User: The target is large ribosomal subunit protein bL21.

Target sequence: MYAIIETGGKQYRVQEGDILEVEKLGCEAGSVYSFDKVLAVAKDDGTVDFGKPYLKDVKVDAKVLEHGKGKKIIVFKYKPKKNERKKRGHRQPFTRVQIEKIM

Starting binder: DEERIARRIRSLIRIAREMLEENPPEPTLEAIEIFLEFLKEQAEGSKEAQELLAELERLVEEIRRLREEEQ

A model of the two together, with the target as the first chain:
Amino acid sequence: MYAIIETGGKQYRVQEGDILEVEKLGCEAGSVYSFDKVLAVAKDDGTVDFGKPYLKDVKVDAKVLEHGKGKKIIVFKYKPKKNERKKRGHRQPFTRVQIEKIM
Amino acid sequence: DEERIARRIRSLIRIAREMLEENPPEPTLEAIEIFLEFLKEQAEGSKEAQELLAELERLVEEIRRLREEEQ
């Protein structure tokens, strides 16, 4: 069973047990966070449900493992602004979670 | 298993045909594109699944083309 969730303006394909990094969540490490913006679910019987845009009766529970900042720079130097101070090292805050249950 | 994969692709084809009629929100279209990419990986070695994916891909491209057109 897989779901597509939306958080932080990005979409993620998840299944139970997955560990992934998402845009920073406003909760404590060690707590359980419930993603309520679920775009689609692919069930084990082969059916796929899509929301418009979100499925209302589906949520994804995940354990918050830690918060951190990314190491990789996504910004192209090829398209710089005038003052390049901030081009350098934007490290995107993230939250690492482990998917516990898709309901 | 190949039957489950084929069933998922057929389900997505049906949904994509509905999207041609309904003009879905962008996140919904992005979700079907994510499934398409994932299923391409799972369908290797299955002629039926690859044929179904080709049809799904054409539908998704048509939805994108229509969305990019003003009318």

Advisor: Every structure and effect described here comes from a computer prediction, with nothing measured in the lab.

User: What does F to Y at position 38 do? This phenylalanine, in the binder's second helix, rests against target Y2 and R13.

Advisor: Predicted binding is essentially unchanged, so the starting design remains the incumbent, the best so far. Tyrosine meets the same two residues, suggesting that the ring does the work and the hydroxyl adds little.

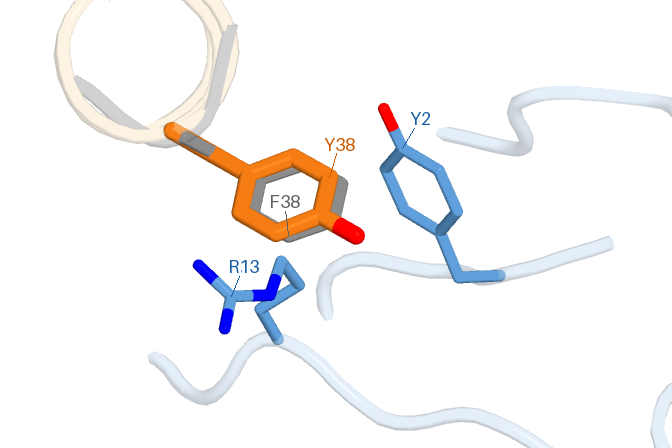
F to Y at position 38 beside target Y2 and R13, with the old side chain gray, the new one orange and target residues blue. Throughout, dashed lines are the polar contacts of just the one model drawn; the text counts only contacts that most of the models share.

User: What about I to Q at position 34 with F to R at position 38? Binder I34 touches target I4 and Q11, and F38 touches target Y2 and R13.

Advisor: Predicted affinity decreases sharply, and the incumbent stays. The mutant cannot be placed reliably on the target. Losing two hydrophobic side chains and putting a positive charge near target R13 could both hurt, but their effects cannot be separated.

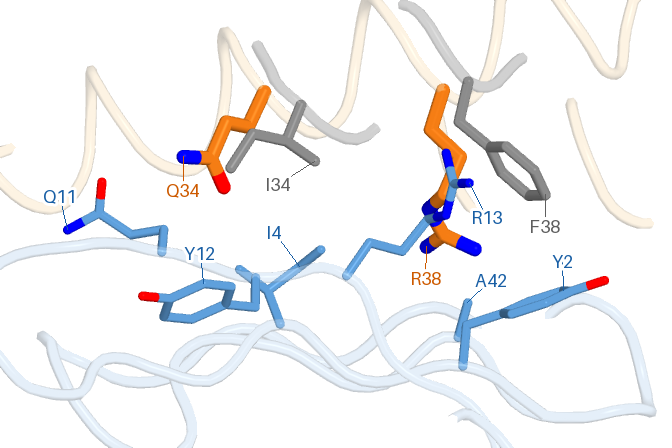
I to Q at position 34 and F to R at position 38, overlaid on the earlier pose near target Y2, I4, Q11 and R13.

User: And R to V at position 4? This first-helix arginine lies against target D44 and hydrogen-bonds to its backbone.

Advisor: Predicted binding is improved, making this mutant the incumbent. Valine only grazes target D44, D45 and G46, so the contacts do not explain the gain. The arginine's hydrogen bond appears dispensable.

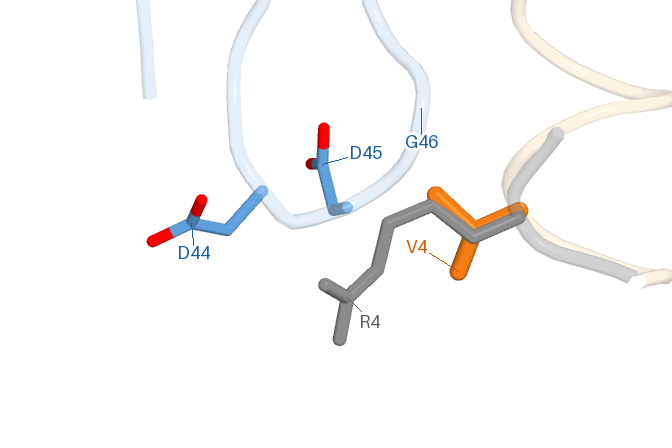
R to V at position 4, beside target D44, D45 and G46.

User: How does S to E at position 11 fare with F to V at position 38? Binder S11 sits against target V48, and F38 against target Y2 and R13.

Advisor: Predicted affinity decreases, and neither replacement is kept. Glutamate merely brushes target G46, T47 and V48, while valine still reaches target Y2 and R13. Binder V4 gains target D45, but binder L12 and I15 lose target V48, and binder M19 loses target F50. The first helix seems less well seated, though either replacement could be responsible.

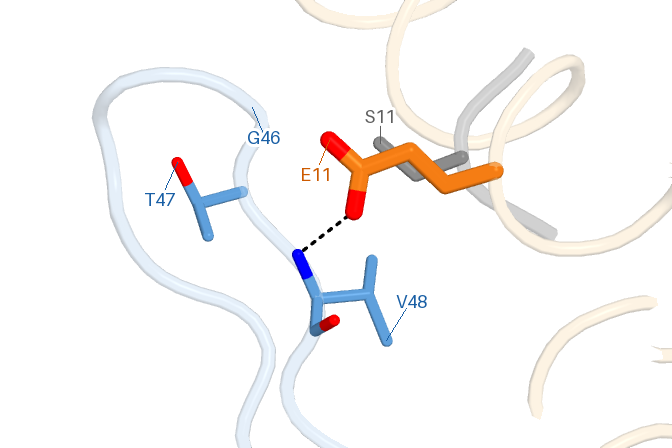
S to E at position 11, beside target G46, T47 and V48.

User: What happens with R to K at position 7? Binder R7 touches target G46 and hydrogen-bonds to the backbone of target D45.

Advisor: Predicted binding holds about level, so arginine stays. Lysine keeps the G46 contact without the hydrogen bond, which suggests that bond matters little. Binder V4 picks up target D45, and binder I15 loses target V48.

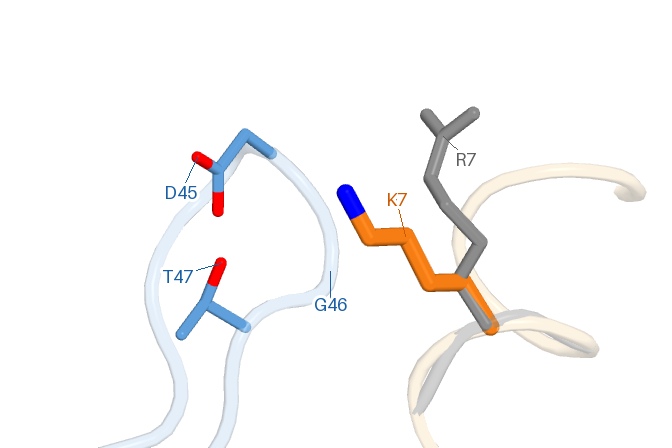
R to K at position 7, beside target D45, G46 and T47.

User: And I to P at position 34, where the binder's isoleucine meets target I4 and Q11?

Advisor: There is a large decrease in predicted affinity, leaving the incumbent in place. No dependable bound arrangement emerges. Proline lacks the backbone NH needed in mid-helix, so it probably distorts the second helix as well as removing isoleucine's contacts.

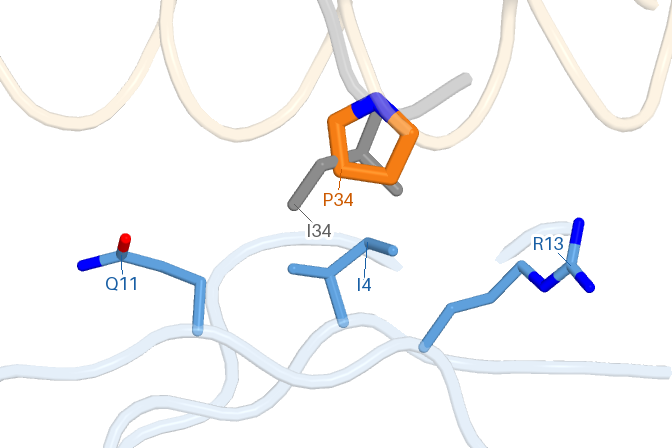
I to P at position 34, beside target I4, Q11 and R13.

User: What about R to Q at position 8 with F to Y at position 38? Binder R8 touches target Y2, G46 and V48 and hydrogen-bonds to the backbones of target K43 and G46. Binder F38 meets target Y2 and R13.

Advisor: Predicted affinity increases, and both replacements enter the incumbent. Glutamine retains target G46 and V48, including the backbone-to-backbone bond with G46, but gives up Y2 and K43. Tyrosine keeps the old ring's partners, and binder S11 gains a hydrogen bond to the target G46 backbone. Tyrosine alone was neutral earlier, which points toward glutamine, although glutamine is not tested by itself.

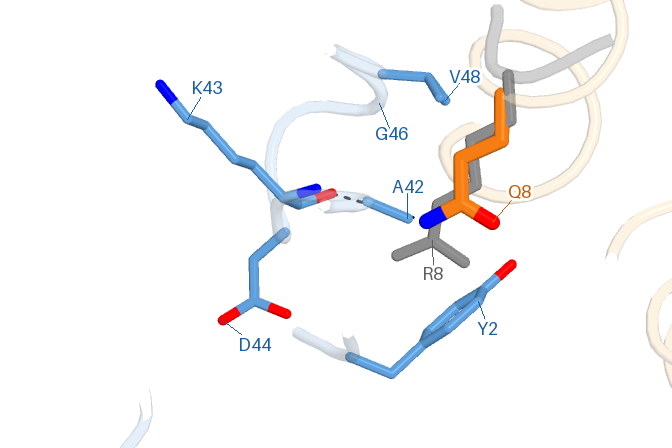
R to Q at position 8, beside target Y2, K43, G46 and V48.

User: What does I to V at position 34 do? The binder's isoleucine contacts target I4 and Q11.

Advisor: Predicted binding is reduced, so isoleucine stays. Valine, one carbon shorter, reaches target I4 but not Q11. Binder Q8 gains a hydrogen bond to target Y2, and binder P25 and P27 meet target P53, yet binder L12, I15 and M19 lose contacts with target V48 or F50. Isoleucine's length may help seat the whole binder, consistent with the other replacements here.

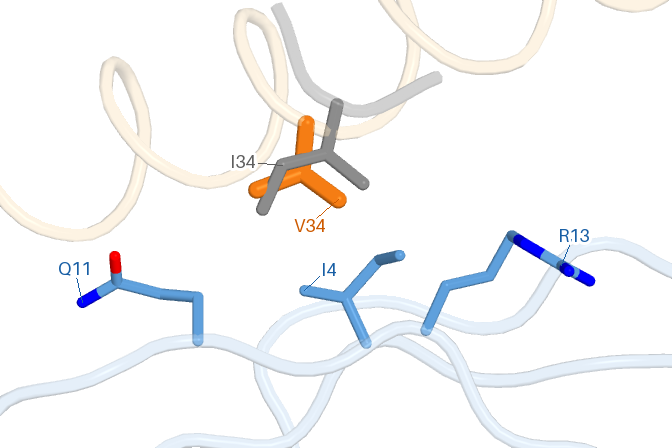
I to V at position 34, beside target I4, Q11 and R13.

User: And F to I at position 35? This binder ring touches target Y2, I4, A40, A42, V48 and F50.

Advisor: The mutant becomes the incumbent, because predicted affinity increases. Isoleucine contacts only target Y2, I4 and F50. Binder Q8 now hydrogen-bonds to target Y2, and binder S11 shifts its hydrogen bond from the backbone of target G46 to that of V48. A smaller hydrophobic side chain may let the helices settle better against the target's strands.

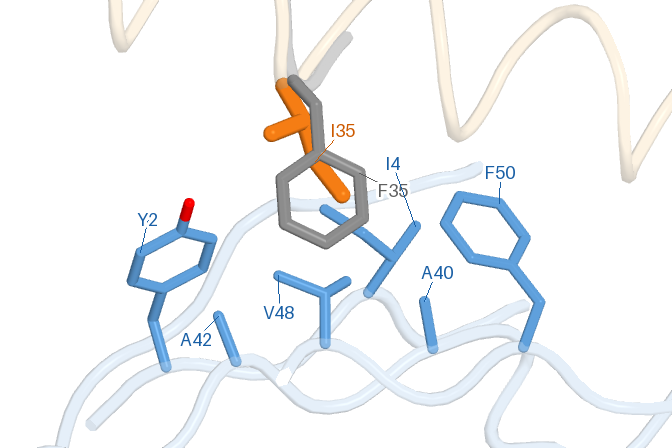
F to I at position 35, among target Y2, I4, A40, A42, V48 and F50.

User: How about E to R at position 30? The binder's glutamate leans on target Q11.

Advisor: Predicted binding is improved, and arginine joins the incumbent. It also rests on target Q11, while binder P27 gains contact with target E6. Reversing the charge may suit the neighborhood of that acidic residue, though no salt bridge to it appears.

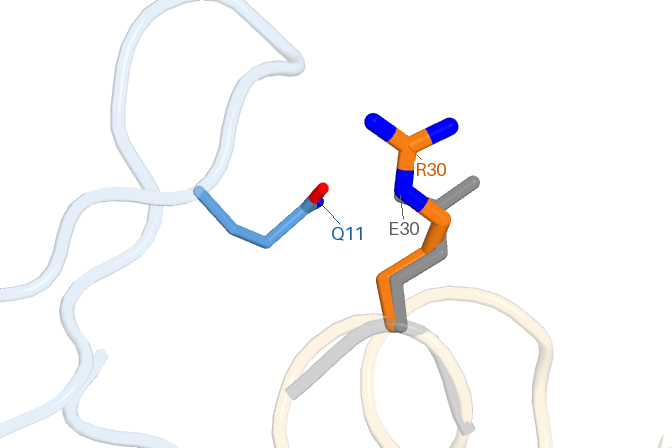
E to R at position 30, beside target Q11.

User: What about V to I at position 60 with E to A at position 68? Both lie in the binder's third helix, without lasting target contact.

Advisor: Predicted affinity decreases steeply, and both are dropped. Neither new residue holds a contact with the target. However, binder R7 loses its hydrogen bond to target D45, and binder Q8 loses its bond to target Y2 and its contact with V48. An indirect effect through the helical bundle is plausible, but cannot be assigned to either replacement.

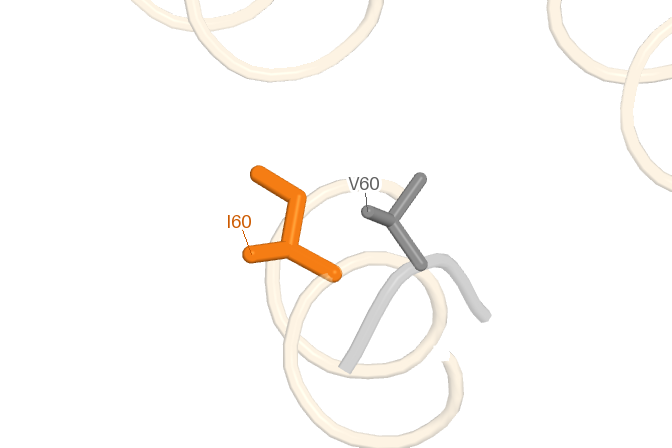
V to I at position 60, with the old binder overlaid on the new pose and no target residue near enough to draw.

User: And P to K at position 27 with I to L at position 63? Binder P27, at the start of the second helix, touches target E6 and L39. Binder I63 makes no persistent target contact.

Advisor: Predicted binding is reduced, and the incumbent stands. Lysine forms a salt bridge with target E6 and touches P53 but leaves L39, while leucine stays off the interface. Binder Q8 rests against target Y2, and binder E22 loses its salt bridge to target K52. This pair alone cannot show which replacement is responsible.

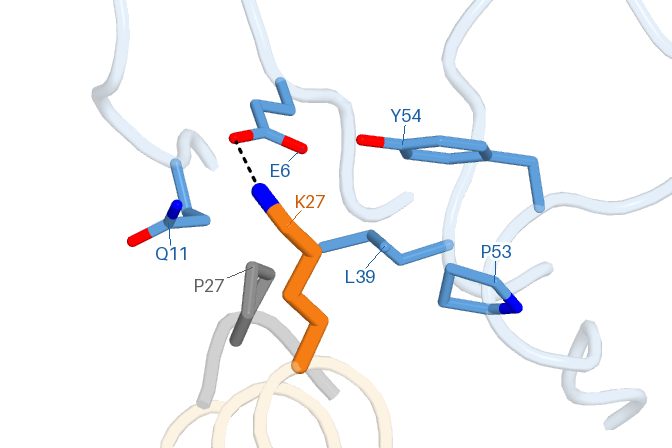
P to K at position 27, near target E6, L39 and P53.

User: What does P to K at position 27 do alone, replacing that proline against target E6 and L39?

Advisor: Predicted affinity decreases greatly, so proline stays. Lysine again pairs with target E6 and touches P53. Binder Q8 rests on target Y2 and binder P25 on target K52 and P53, but the salt bridge from binder E22 disappears, as do the contacts of binder I15 with target V48 and binder M19 with target F50. Proline's rigidity may matter more than a new charge pair. The milder loss with binder L63 suggests that leucine partly compensates.

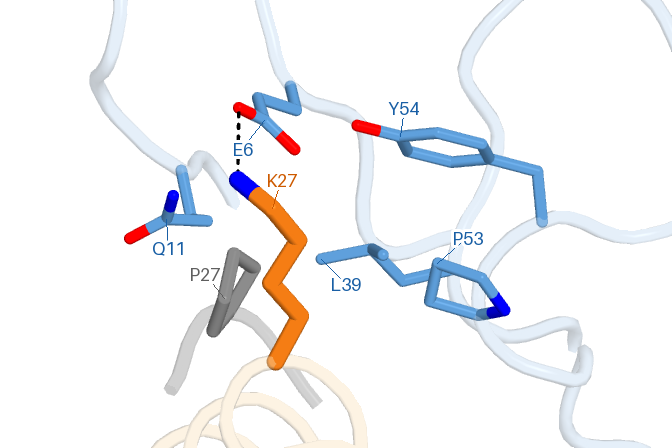
P to K at position 27 on its own, near target E6, L39 and P53.

User: What about A to G at position 31? The binder's alanine nestles against target I4, L39 and F50.

Advisor: Predicted binding is roughly unchanged, and alanine is retained. Glycine makes only faint contact with target I4 and F50, so the methyl group seems to contribute little.

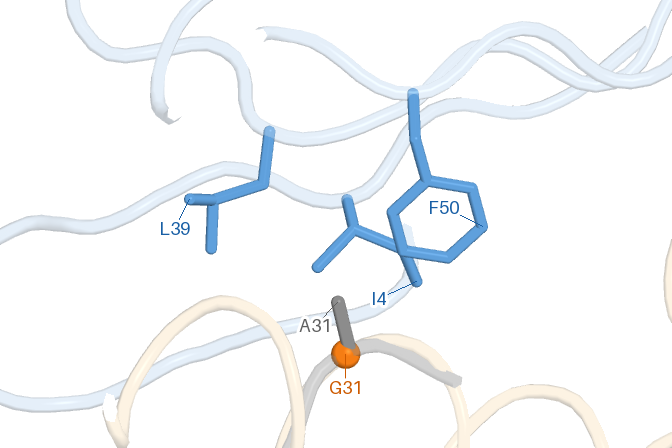
A to G at position 31, beside target I4, L39 and F50.

User: And L to V at position 12? The binder's leucine spans target V48 and F50.

Advisor: A decrease in predicted affinity keeps leucine in the incumbent. Valine reaches only target V48. Binder I15, M19 and E22 also lose target V48, F50 and K52, respectively. Leucine's reach probably helps anchor the first helix, and valine is also less suited to helices.

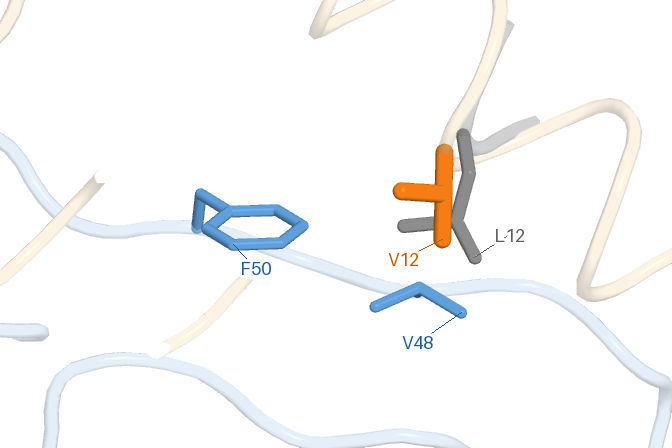
L to V at position 12, beside target V48 and F50.

User: How does P to D at position 27 fare? The binder's proline lies against target E6 and L39.

Advisor: Predicted binding is reduced, and the incumbent is kept. Aspartate still touches target L39 but brings a negative charge close to target E6. Binder E22 loses its salt bridge to target K52, and binder A31 loses target F50. Repulsion may contribute, but since lysine also fares worse, losing proline's shape is the likelier common cause.

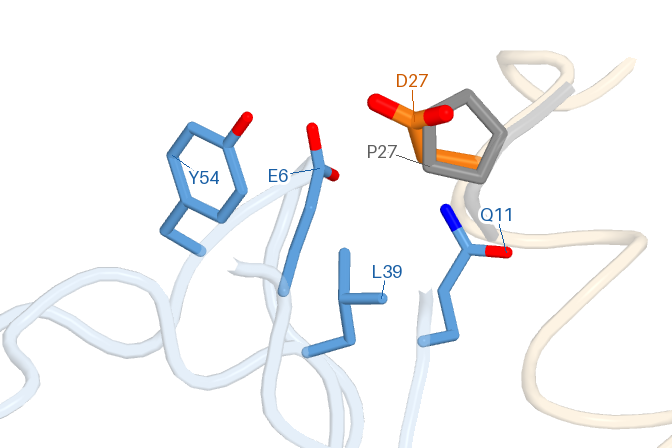
P to D at position 27, near target E6, Q11, L39 and Y54.

User: Which design is best overall, and what does this target want from a binder?

Advisor: The best design carries R to V at position 4, R to Q at position 8, E to R at position 30, F to I at position 35 and F to Y at position 38. Its predicted binding is greatly improved over the start, and its interface is modelled with confidence.

Final binder: DEEVIARQIRSLIRIAREMLEENPPEPTLRAIEIILEYLKEQAEGSKEAQELLAELERLVEEIRRLREEEQ

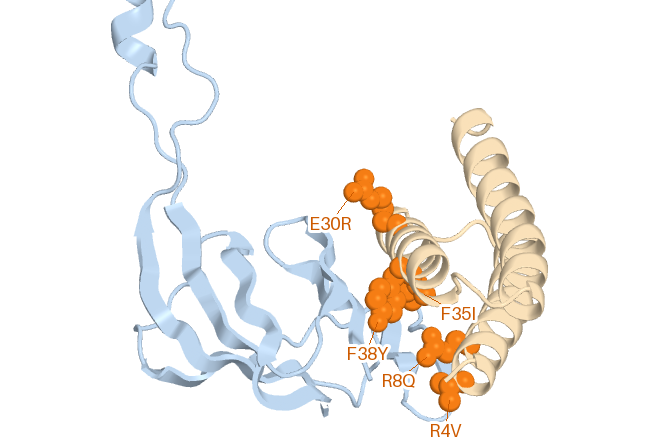
The final complex, with the target pale blue, the binder pale orange and side chains that differ from the start as orange spheres.

The predictions favor two helices covering the target's hydrophobic strands. Binder L12 and I15 cover target V48 and F50, with binder M19, T28, A31 and I32 also around F50. Leucine does better than valine at binder position 12, and isoleucine does best among the residues tried at 34, by target Q11, and 35, by target Y2, I4 and F50. Either aromatic ring tried suits position 38, against target Y2 and R13.

At the edges, they favor proline at binder position 27, arginine at 30 and valine at 4. Binder Q8 and S11 supply hydrogen bonds to target Y2, G46 and V48, and binder E22 pairs with target K52. Positions 7 and 31 tolerate lysine and glycine, respectively.

The predictions argue against shortening binder L12 or I34, putting proline at 34 or placing either charge at 27. They also caution against polar replacements at 34 and 38 together, glutamate at 11 with valine at 38, and assuming that the third helix is free to change because it lies off the interface.